Interviewer: The target is a PD-(D/E)XK nuclease-like domain-containing protein from Fusarium oxysporum: MFHRFWPGDEHEMVEYSSVITAPVTAVYHMFPHSSTKVDYVVHIQPPPETQDAVETLYESTSEKSVNHTAFPPLRRSPISLAIETKRYGGNHAKANAQLCSWQAAQWTCLASQAGEGLKHLPFLPGIVVNGPSWTFVATTRNGDKTVSYDC

The starting design is a 77-residue minibinder: MKIKDPDFFFDKNDKKDRLKEIERFRKKLSKAPKKNKKKSKNGDDDDDIHDLIAMAAKVFKNVFFRNWLKIFLSIFA

Folding the sequences together gives this model.
């Protein structure tokens, strides 16, 4: 079940989706035979002044998505935050690796589309949930490499 | 993408600035008001994850939205 979060101020809208079954678009996949998934993402409904630009970007991609996944609810809705939960039998290192693989594909997608604008995104944030607690995780891009910062 | 000027964007001082921004962001998240989880009884089901996501989205909406806009505006300029 997808839930839409209505922030109650201005015209900004933020949504989240379960993406357990959403595959990474193959062109951004670092390891074609490995599963690269996260449990949830937060994504942005573009405000009206950006919608023409988002549509232009969408149309320019071969996968018809502004994200590194072609999952239908996300094709025109940029992902801002990724969340991985530690489930039965999972451990922190595995959850961290899945989140980092997801974000590495996201960085590759952003780098292929962004010019000088990439400098305005110093890191991609993530959250690893472990029972009642959560851990902030961040990745950065240095050249064509993705570097994980585990807090 | 070939890095046009890697020293311009990612020199050693720039790495320190990125780490400081990550720490500032982490502090904002840790200082965000937390709802009392007692409404969800056991406190570790899907309702708790939805509450976490809603809190994170509220805390981060302006920061991420502003940075996201700069990325997309620079692409579409």
């Amino acid at each position: 079940m997808f839930h839409r979060f209505w922030p109650g101020d201005e015209h900004e809208m933020v949504e989240y989706s379960s993406v357990i079954t959403a595959p990474v678009t193959a062109v951004y996949h670092m390891f074609p035979h490995s599963s690269t998934k996260v449990d949830y993402v937060v994504h942005i409904q573009p405000p009206p002044e950006t919608q023409d630009a988002v549509e232009t970007l969408y149309e320019s991609t071969s996968e018809k998505s502004v994200n590194h996944t072609a999952f239908p609810p996300l094709r025109r809705s940029p992902i801002s935050l990724a969340i991985e939960t530690k489930r039965y039998g999972g451990n922190h290192a595995k959850a961290n690796a899945q989140l980092c693989s997801w974000q590495a594909a996201q960085w590759t997608c952003l780098a292929s589309q962004a010019g000088e604008g990439l400098k305005h995104l110093p890191f991609l944030p993530g959250i690893v949930v472990n029972g009642p607690s959560w851990t902030f995780v961040a990745t950065t891009r240095n050249g064509d490499k993705t570097v994980s910062y585990d807090c | 993408m070939k890095i046009k000027d890697p020293d311009f964007f990612f020199d050693k001082n720039d790495k320190k600035d990125r780490l400081k921004e990550i720490e500032r962001f982490r502090k904002k998240l840790s200082k965000a008001p937390k709802k009392n989880k007692k409404k969800s009884k056991n406190g570790d089901d899907d309702d708790d994850i939805h509450d976490l996501i809603a809190m994170a989205a509220k805390v981060f909406k302006n920061v991420f939205f502003r940075n996201w806009l700069k990325i997309f505006l620079s692409i579409f300029a």

Where does it sit?

Designer: All structures and outcomes here are computed predictions, not measurements. Binder helix 1 lies against the target's F123, W134, F136 and Y149. Helix 2 crosses strands bearing target Y16, Y40 and I44, then reaches helices around target L57 and A114. Each round mutates the best binder so far, called the reference.

Interviewer: What does L19G+R26L do?

Designer: It is predicted to be deleterious, and no reliable placement emerges. In the reference, L19 touches target Y149, and R26 meets target F136 and C151. Glycine removes a side chain and may loosen the helix, but either mutation could be responsible.

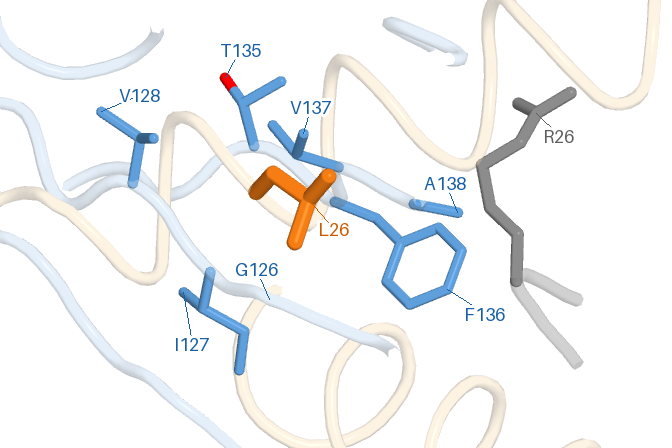
R26L overlaid on the reference pose near target F136, with the old side chain gray, the new one orange and target residues blue. Here and below, any dashes link polar atoms that lie close in one sampled model; a bond that most other predictions lack is treated as absent in the text.

Interviewer: And W68N+I75Y?

Designer: The pair is predicted to be neutral. Asparagine gives up tryptophan's contacts with target I44, V54 and P78, tyrosine keeps isoleucine's with target Q113 and A114, and the binder shifts. The contacts don't explain why that loss is tolerated.

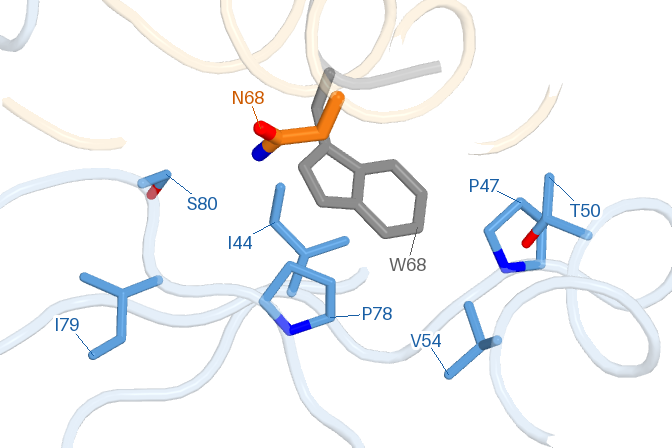
W68N beside target I44, V54 and P78.

Interviewer: What about H50E+A54K+W68Y?

Designer: The modelled interaction gets much stronger, making this the reference. E50 hydrogen-bonds to target Y16, which histidine only grazes, while position 54 leaves target F5. Y68 stays against target I44, trades V54 and P78 for I79, S80 and L121, and hydrogen-bonds to I79's backbone. Tyrosine's ring and hydroxyl may suit a greasy site with an available backbone partner, though no mutation is isolated.

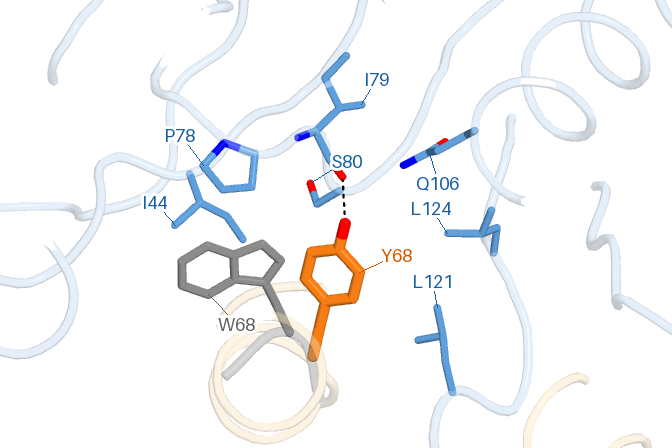
W68Y among target I44, I79, S80 and L121.

Interviewer: How does K15M+I75Y fare?

Designer: It is predicted to destabilize the complex. Position 15 stays peripheral, while position 75 exchanges target A114 for L57. E50 loses its hydrogen bond and F25 leaves target P125 and F136, suggesting a disturbance across both helices.

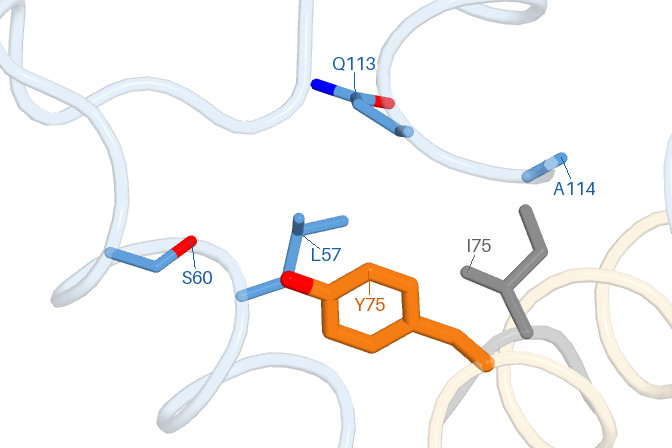
I75Y near target L57, Q113 and A114.

Interviewer: And F8Y+R18G+L29F?

Designer: The modelled interaction weakens. Position 8 has no stable contact either way, and glycine gives up arginine's packing against target P122 and T140. F29 adds target I127 to W134 and F136, but the binder moves, perhaps to accommodate the ring.

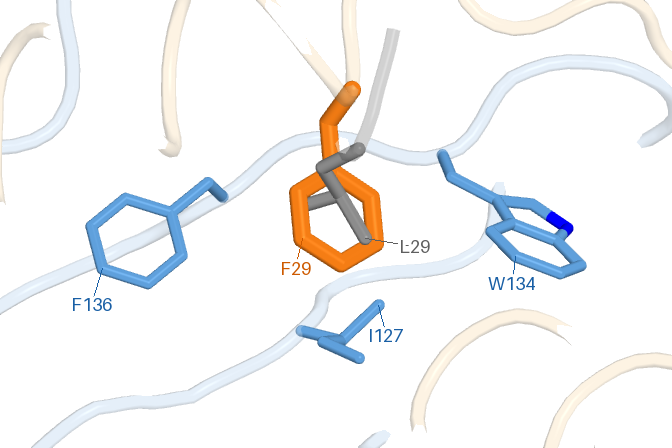
L29F by target I127, W134 and F136, with the old binder overlaid on the new pose.

Interviewer: What happens with P33M+I71M?

Designer: This is predicted to be beneficial and becomes the reference. Unlike proline, M33 reaches target W134, and M71 adds target L110 and A114 to isoleucine's contact with L121. Flexible methionines plausibly fill these hydrophobic spaces, and removing proline may help helix 1, but the contributions can't be separated.

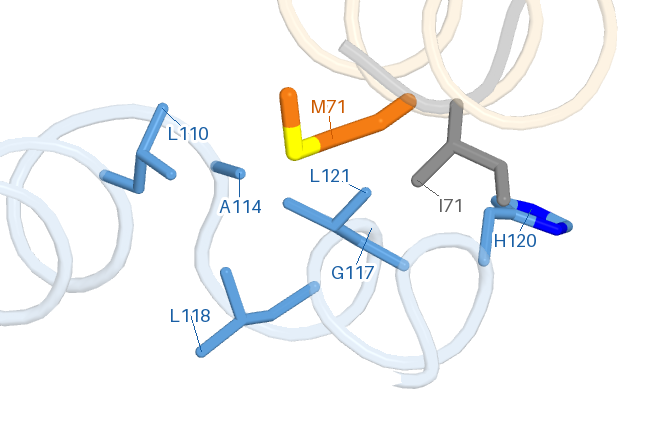
I71M among target L110, A114 and L121.

Interviewer: And F9Y+S30Q?

Designer: Predicted binding is about the same, so the reference stays. Position 9 goes from no stable contact to brushing target T140 and N142, while glutamine touches target W134 as serine does.

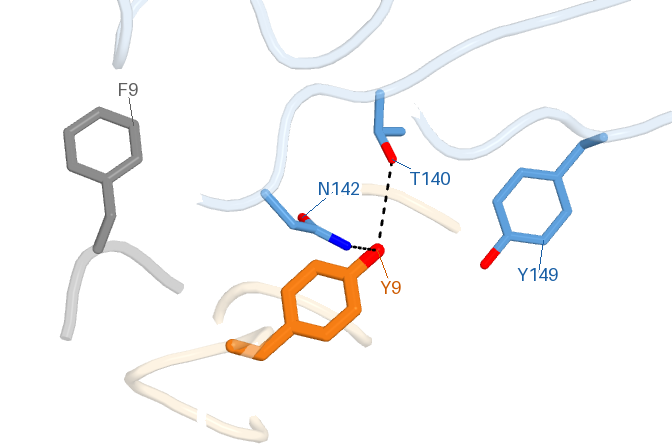
F9Y near target T140 and N142, with the old binder overlaid on the new pose.

Interviewer: What comes of L52F+F64N+S74N?

Designer: Together they are predicted to be deleterious. F52 keeps leucine's partners, and N64 and N74 gain hydrogen bonds to the target's S80 backbone and H120, respectively. However, position 64 trades target L121, P122 and F123 for P125. The new bonds may not repay the lost nonpolar packing.

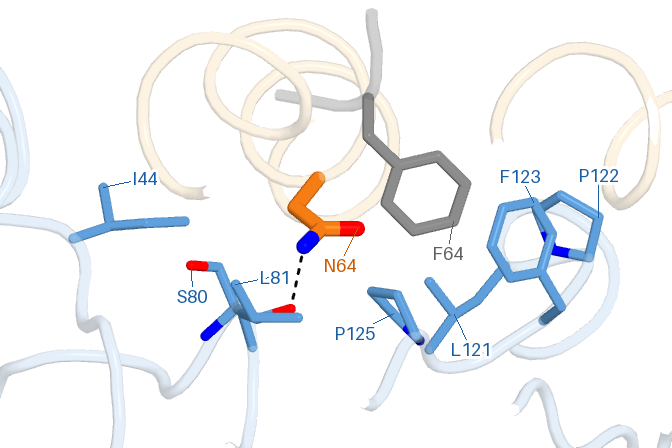
F64N beside target S80, P122, F123 and P125.

Interviewer: And I53E+Y68N?

Designer: The modelled interaction gets much weaker. E53 keeps target Y16 and Y40 but loses I83, N68 retains none of tyrosine's packing or hydrogen bonds, and the binder shifts. Burying a charge is probably costly, as may be losing the tyrosine.

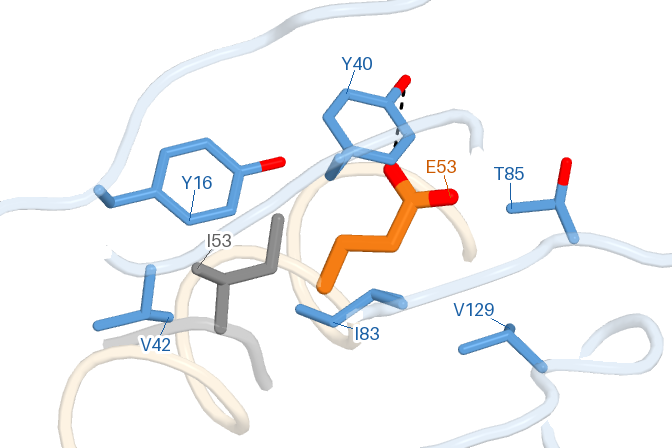
I53E among target Y16, Y40 and I83.

Interviewer: How about I49L+F64L?

Designer: The pair is predicted to stabilize the complex, and both carry forward into the reference. L49 keeps isoleucine's partners, target Y40, T85 and V129. L64 retains target P122 and F123 and swaps L121 for P125. Both positions stay hydrophobic, so a better fit in shape seems likely.

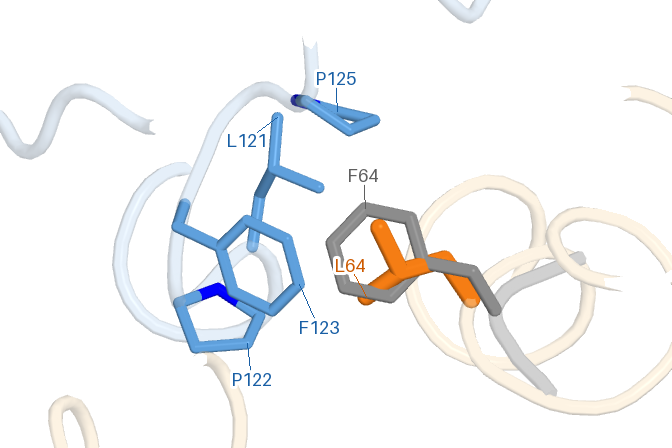
F64L beside target L121, P122, F123 and P125.

Interviewer: And L29F+L73N?

Designer: That is predicted to be deleterious. F29 adds target F136, while N73 only skims target T50, where leucine packs. The binder moves, and F25 leaves target P125 and F136. Both rounds containing L29F shift the pose, hinting that the ring is too bulky, though neither isolates it.

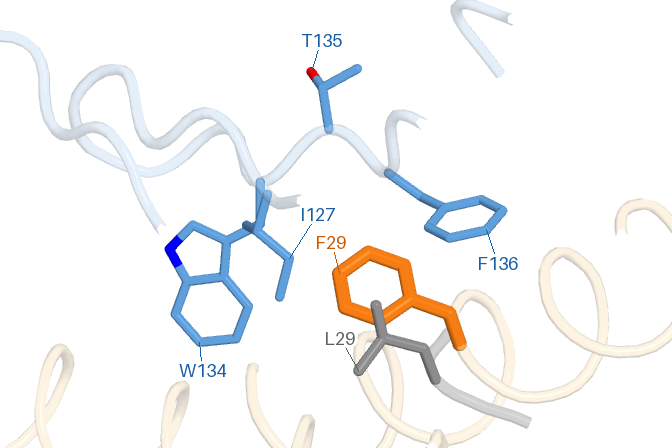
L29F near target I127, W134 and F136.

Interviewer: What does E21K+L69A do?

Designer: It weakens the modelled interaction. The charge reversal at 21 keeps target P122 but loses F123, and alanine scarcely reaches target P47, leucine's partner. F25 also loses contacts, so these flanking residues may help seat the binder.

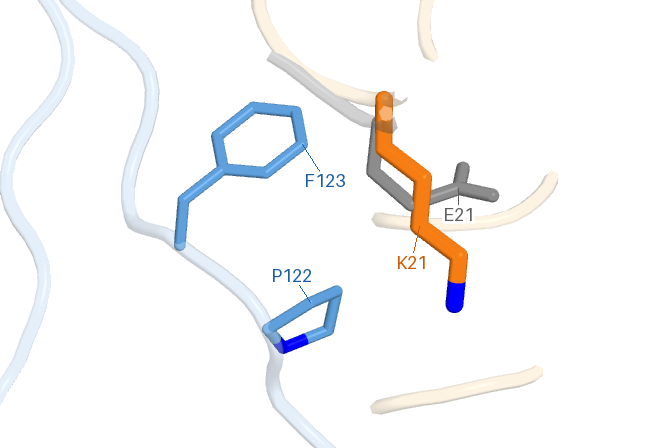
E21K beside target P122 and F123.

Interviewer: And F25H+L29R?

Designer: This is predicted to be strongly deleterious, leaving no trustworthy pose. In the reference, F25 covers target F123, P125 and F136, and L29 covers target I127 and W134. Polar or charged replacements presumably suit that hydrophobic surface poorly.

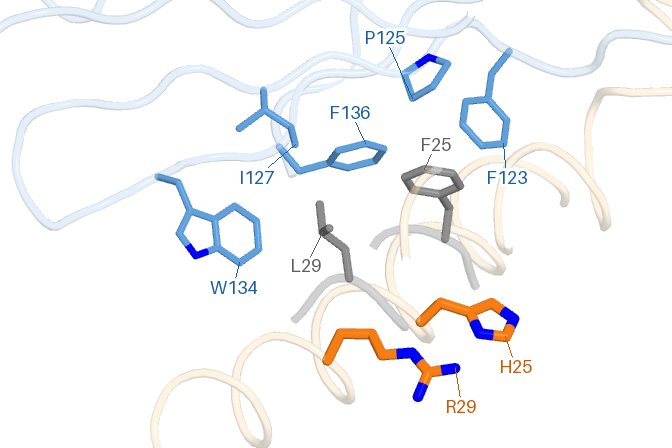
F25H+L29R overlaid on the reference pose near target F123, W134 and F136.

Interviewer: What about N67H+L73A?

Designer: The predicted effect is neutral, and neither is kept. Histidine preserves asparagine's hydrogen bond to the target's H120 backbone and its contact with P122. A73 leaves target T50 and binder E50 loses its hydrogen bond, without evident net cost.

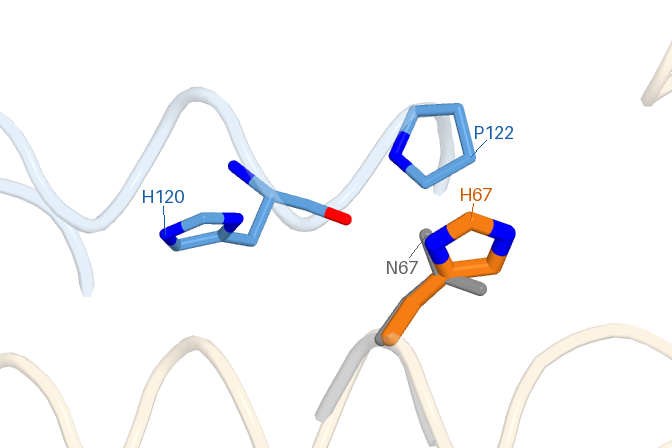
N67H beside target H120 and P122.

Interviewer: And L19P+F72A?

Designer: They are predicted to destabilize the complex greatly. P19 still touches target Y149, but A72 loses phenylalanine's contact with target P78, and the binder shifts. Proline may distort helix 1, while alanine may leave a cavity under helix 2.

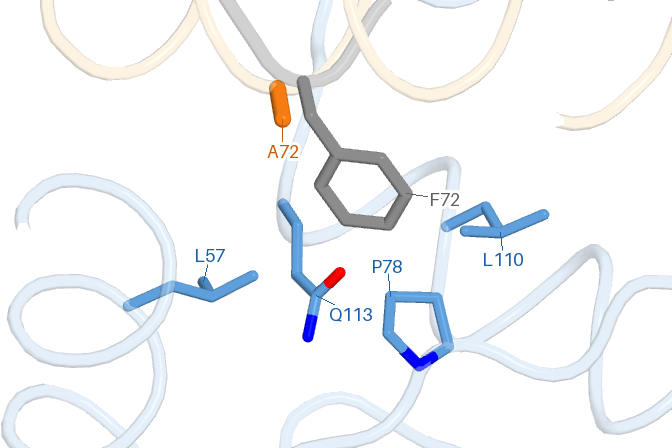
F72A near target L57, P78 and L110.

Interviewer: How does F72Y+F76N turn out?

Designer: The modelled interaction gets weaker. Y72 keeps target P78 and adds L57, but N76 abandons phenylalanine's patch on target A53, T56 and L57. That lost hydrophobic cover seems the likelier cause.

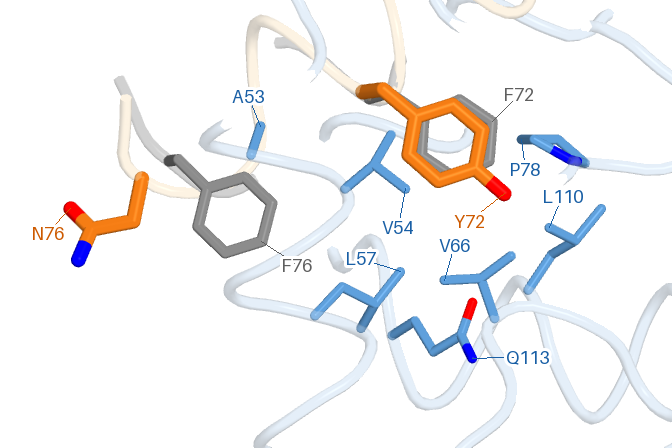
F72Y+F76N near target A53, L57 and P78.

Interviewer: And I53L+L64F?

Designer: The combination is predicted to be deleterious. L53 keeps isoleucine's partners and F64 adds target L121, while N67 leaves target P122 and F76 leaves target L57. This fits a preference for leucine at 64, although altered branching at 53 could also matter.

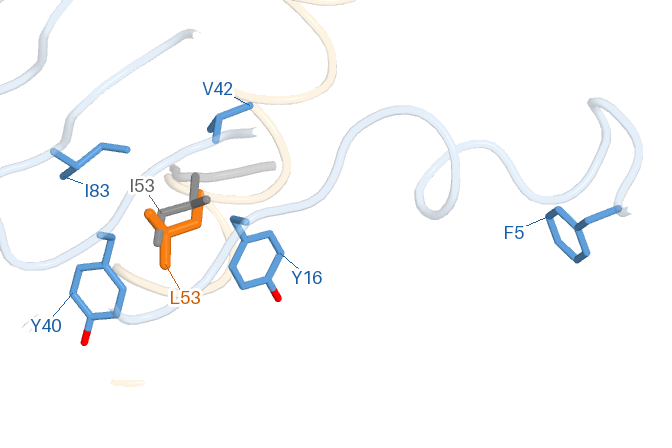
I53L among target Y16, Y40 and I83.

Interviewer: What does F10P+R18Q do?

Designer: It is predicted to be neutral, so the reference stands. P10 drops phenylalanine's contact with target R141, while glutamine meets target P122 and T140 as arginine does. Reach may matter more than charge at 18.

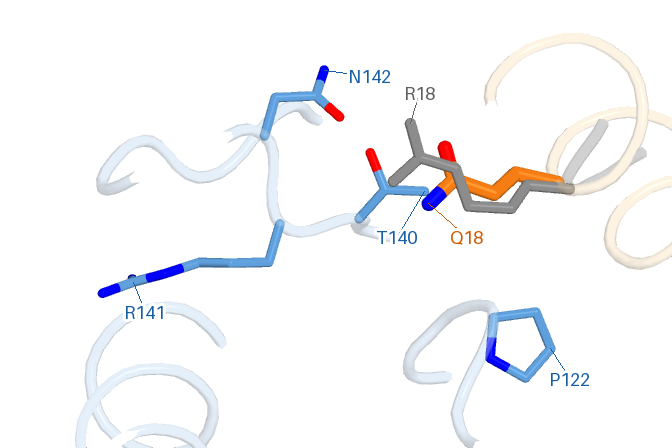
R18Q beside target P122 and T140.

Interviewer: Which design is best overall?

Designer: The one carrying P33M+I49L+H50E+A54K+F64L+W68Y+I71M, with a confidently modelled interface and far stronger predicted binding than the start: MKIKDPDFFFDKNDKKDRLKEIERFRKKLSKAMKKNKKKSKNGDDDDDLEDLIKMAAKVFKNVLFRNYLKMFLSIFA

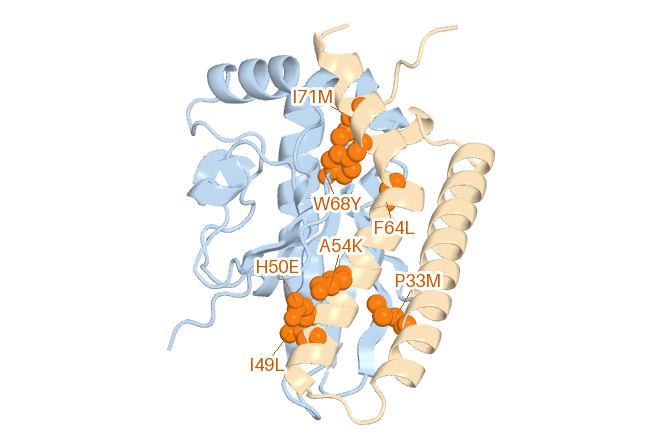
The final complex, with the target pale blue, the binder pale orange and mutated side chains as orange spheres.

Interviewer: What does this target want from a binder?

Designer: The predictions favor two helices with well-fitted hydrophobic faces, though combined mutations leave individual preferences tentative. On helix 1, that means aromatic F25 and aliphatic L29 and M33 over the surface around target W134 and F136. On helix 2, it means branched L49, I53 and L64, flexible M71, aromatic F72 and F76, and Y68 to combine packing with hydrogen bonding.

Binder positions 9, 10, 30 and 67 appear more tolerant. The predictions argue against glycine or proline within helix 1, extra bulk at 29, alanine at 72, and polar or charged side chains at 25, 29, 53, 64 and 76.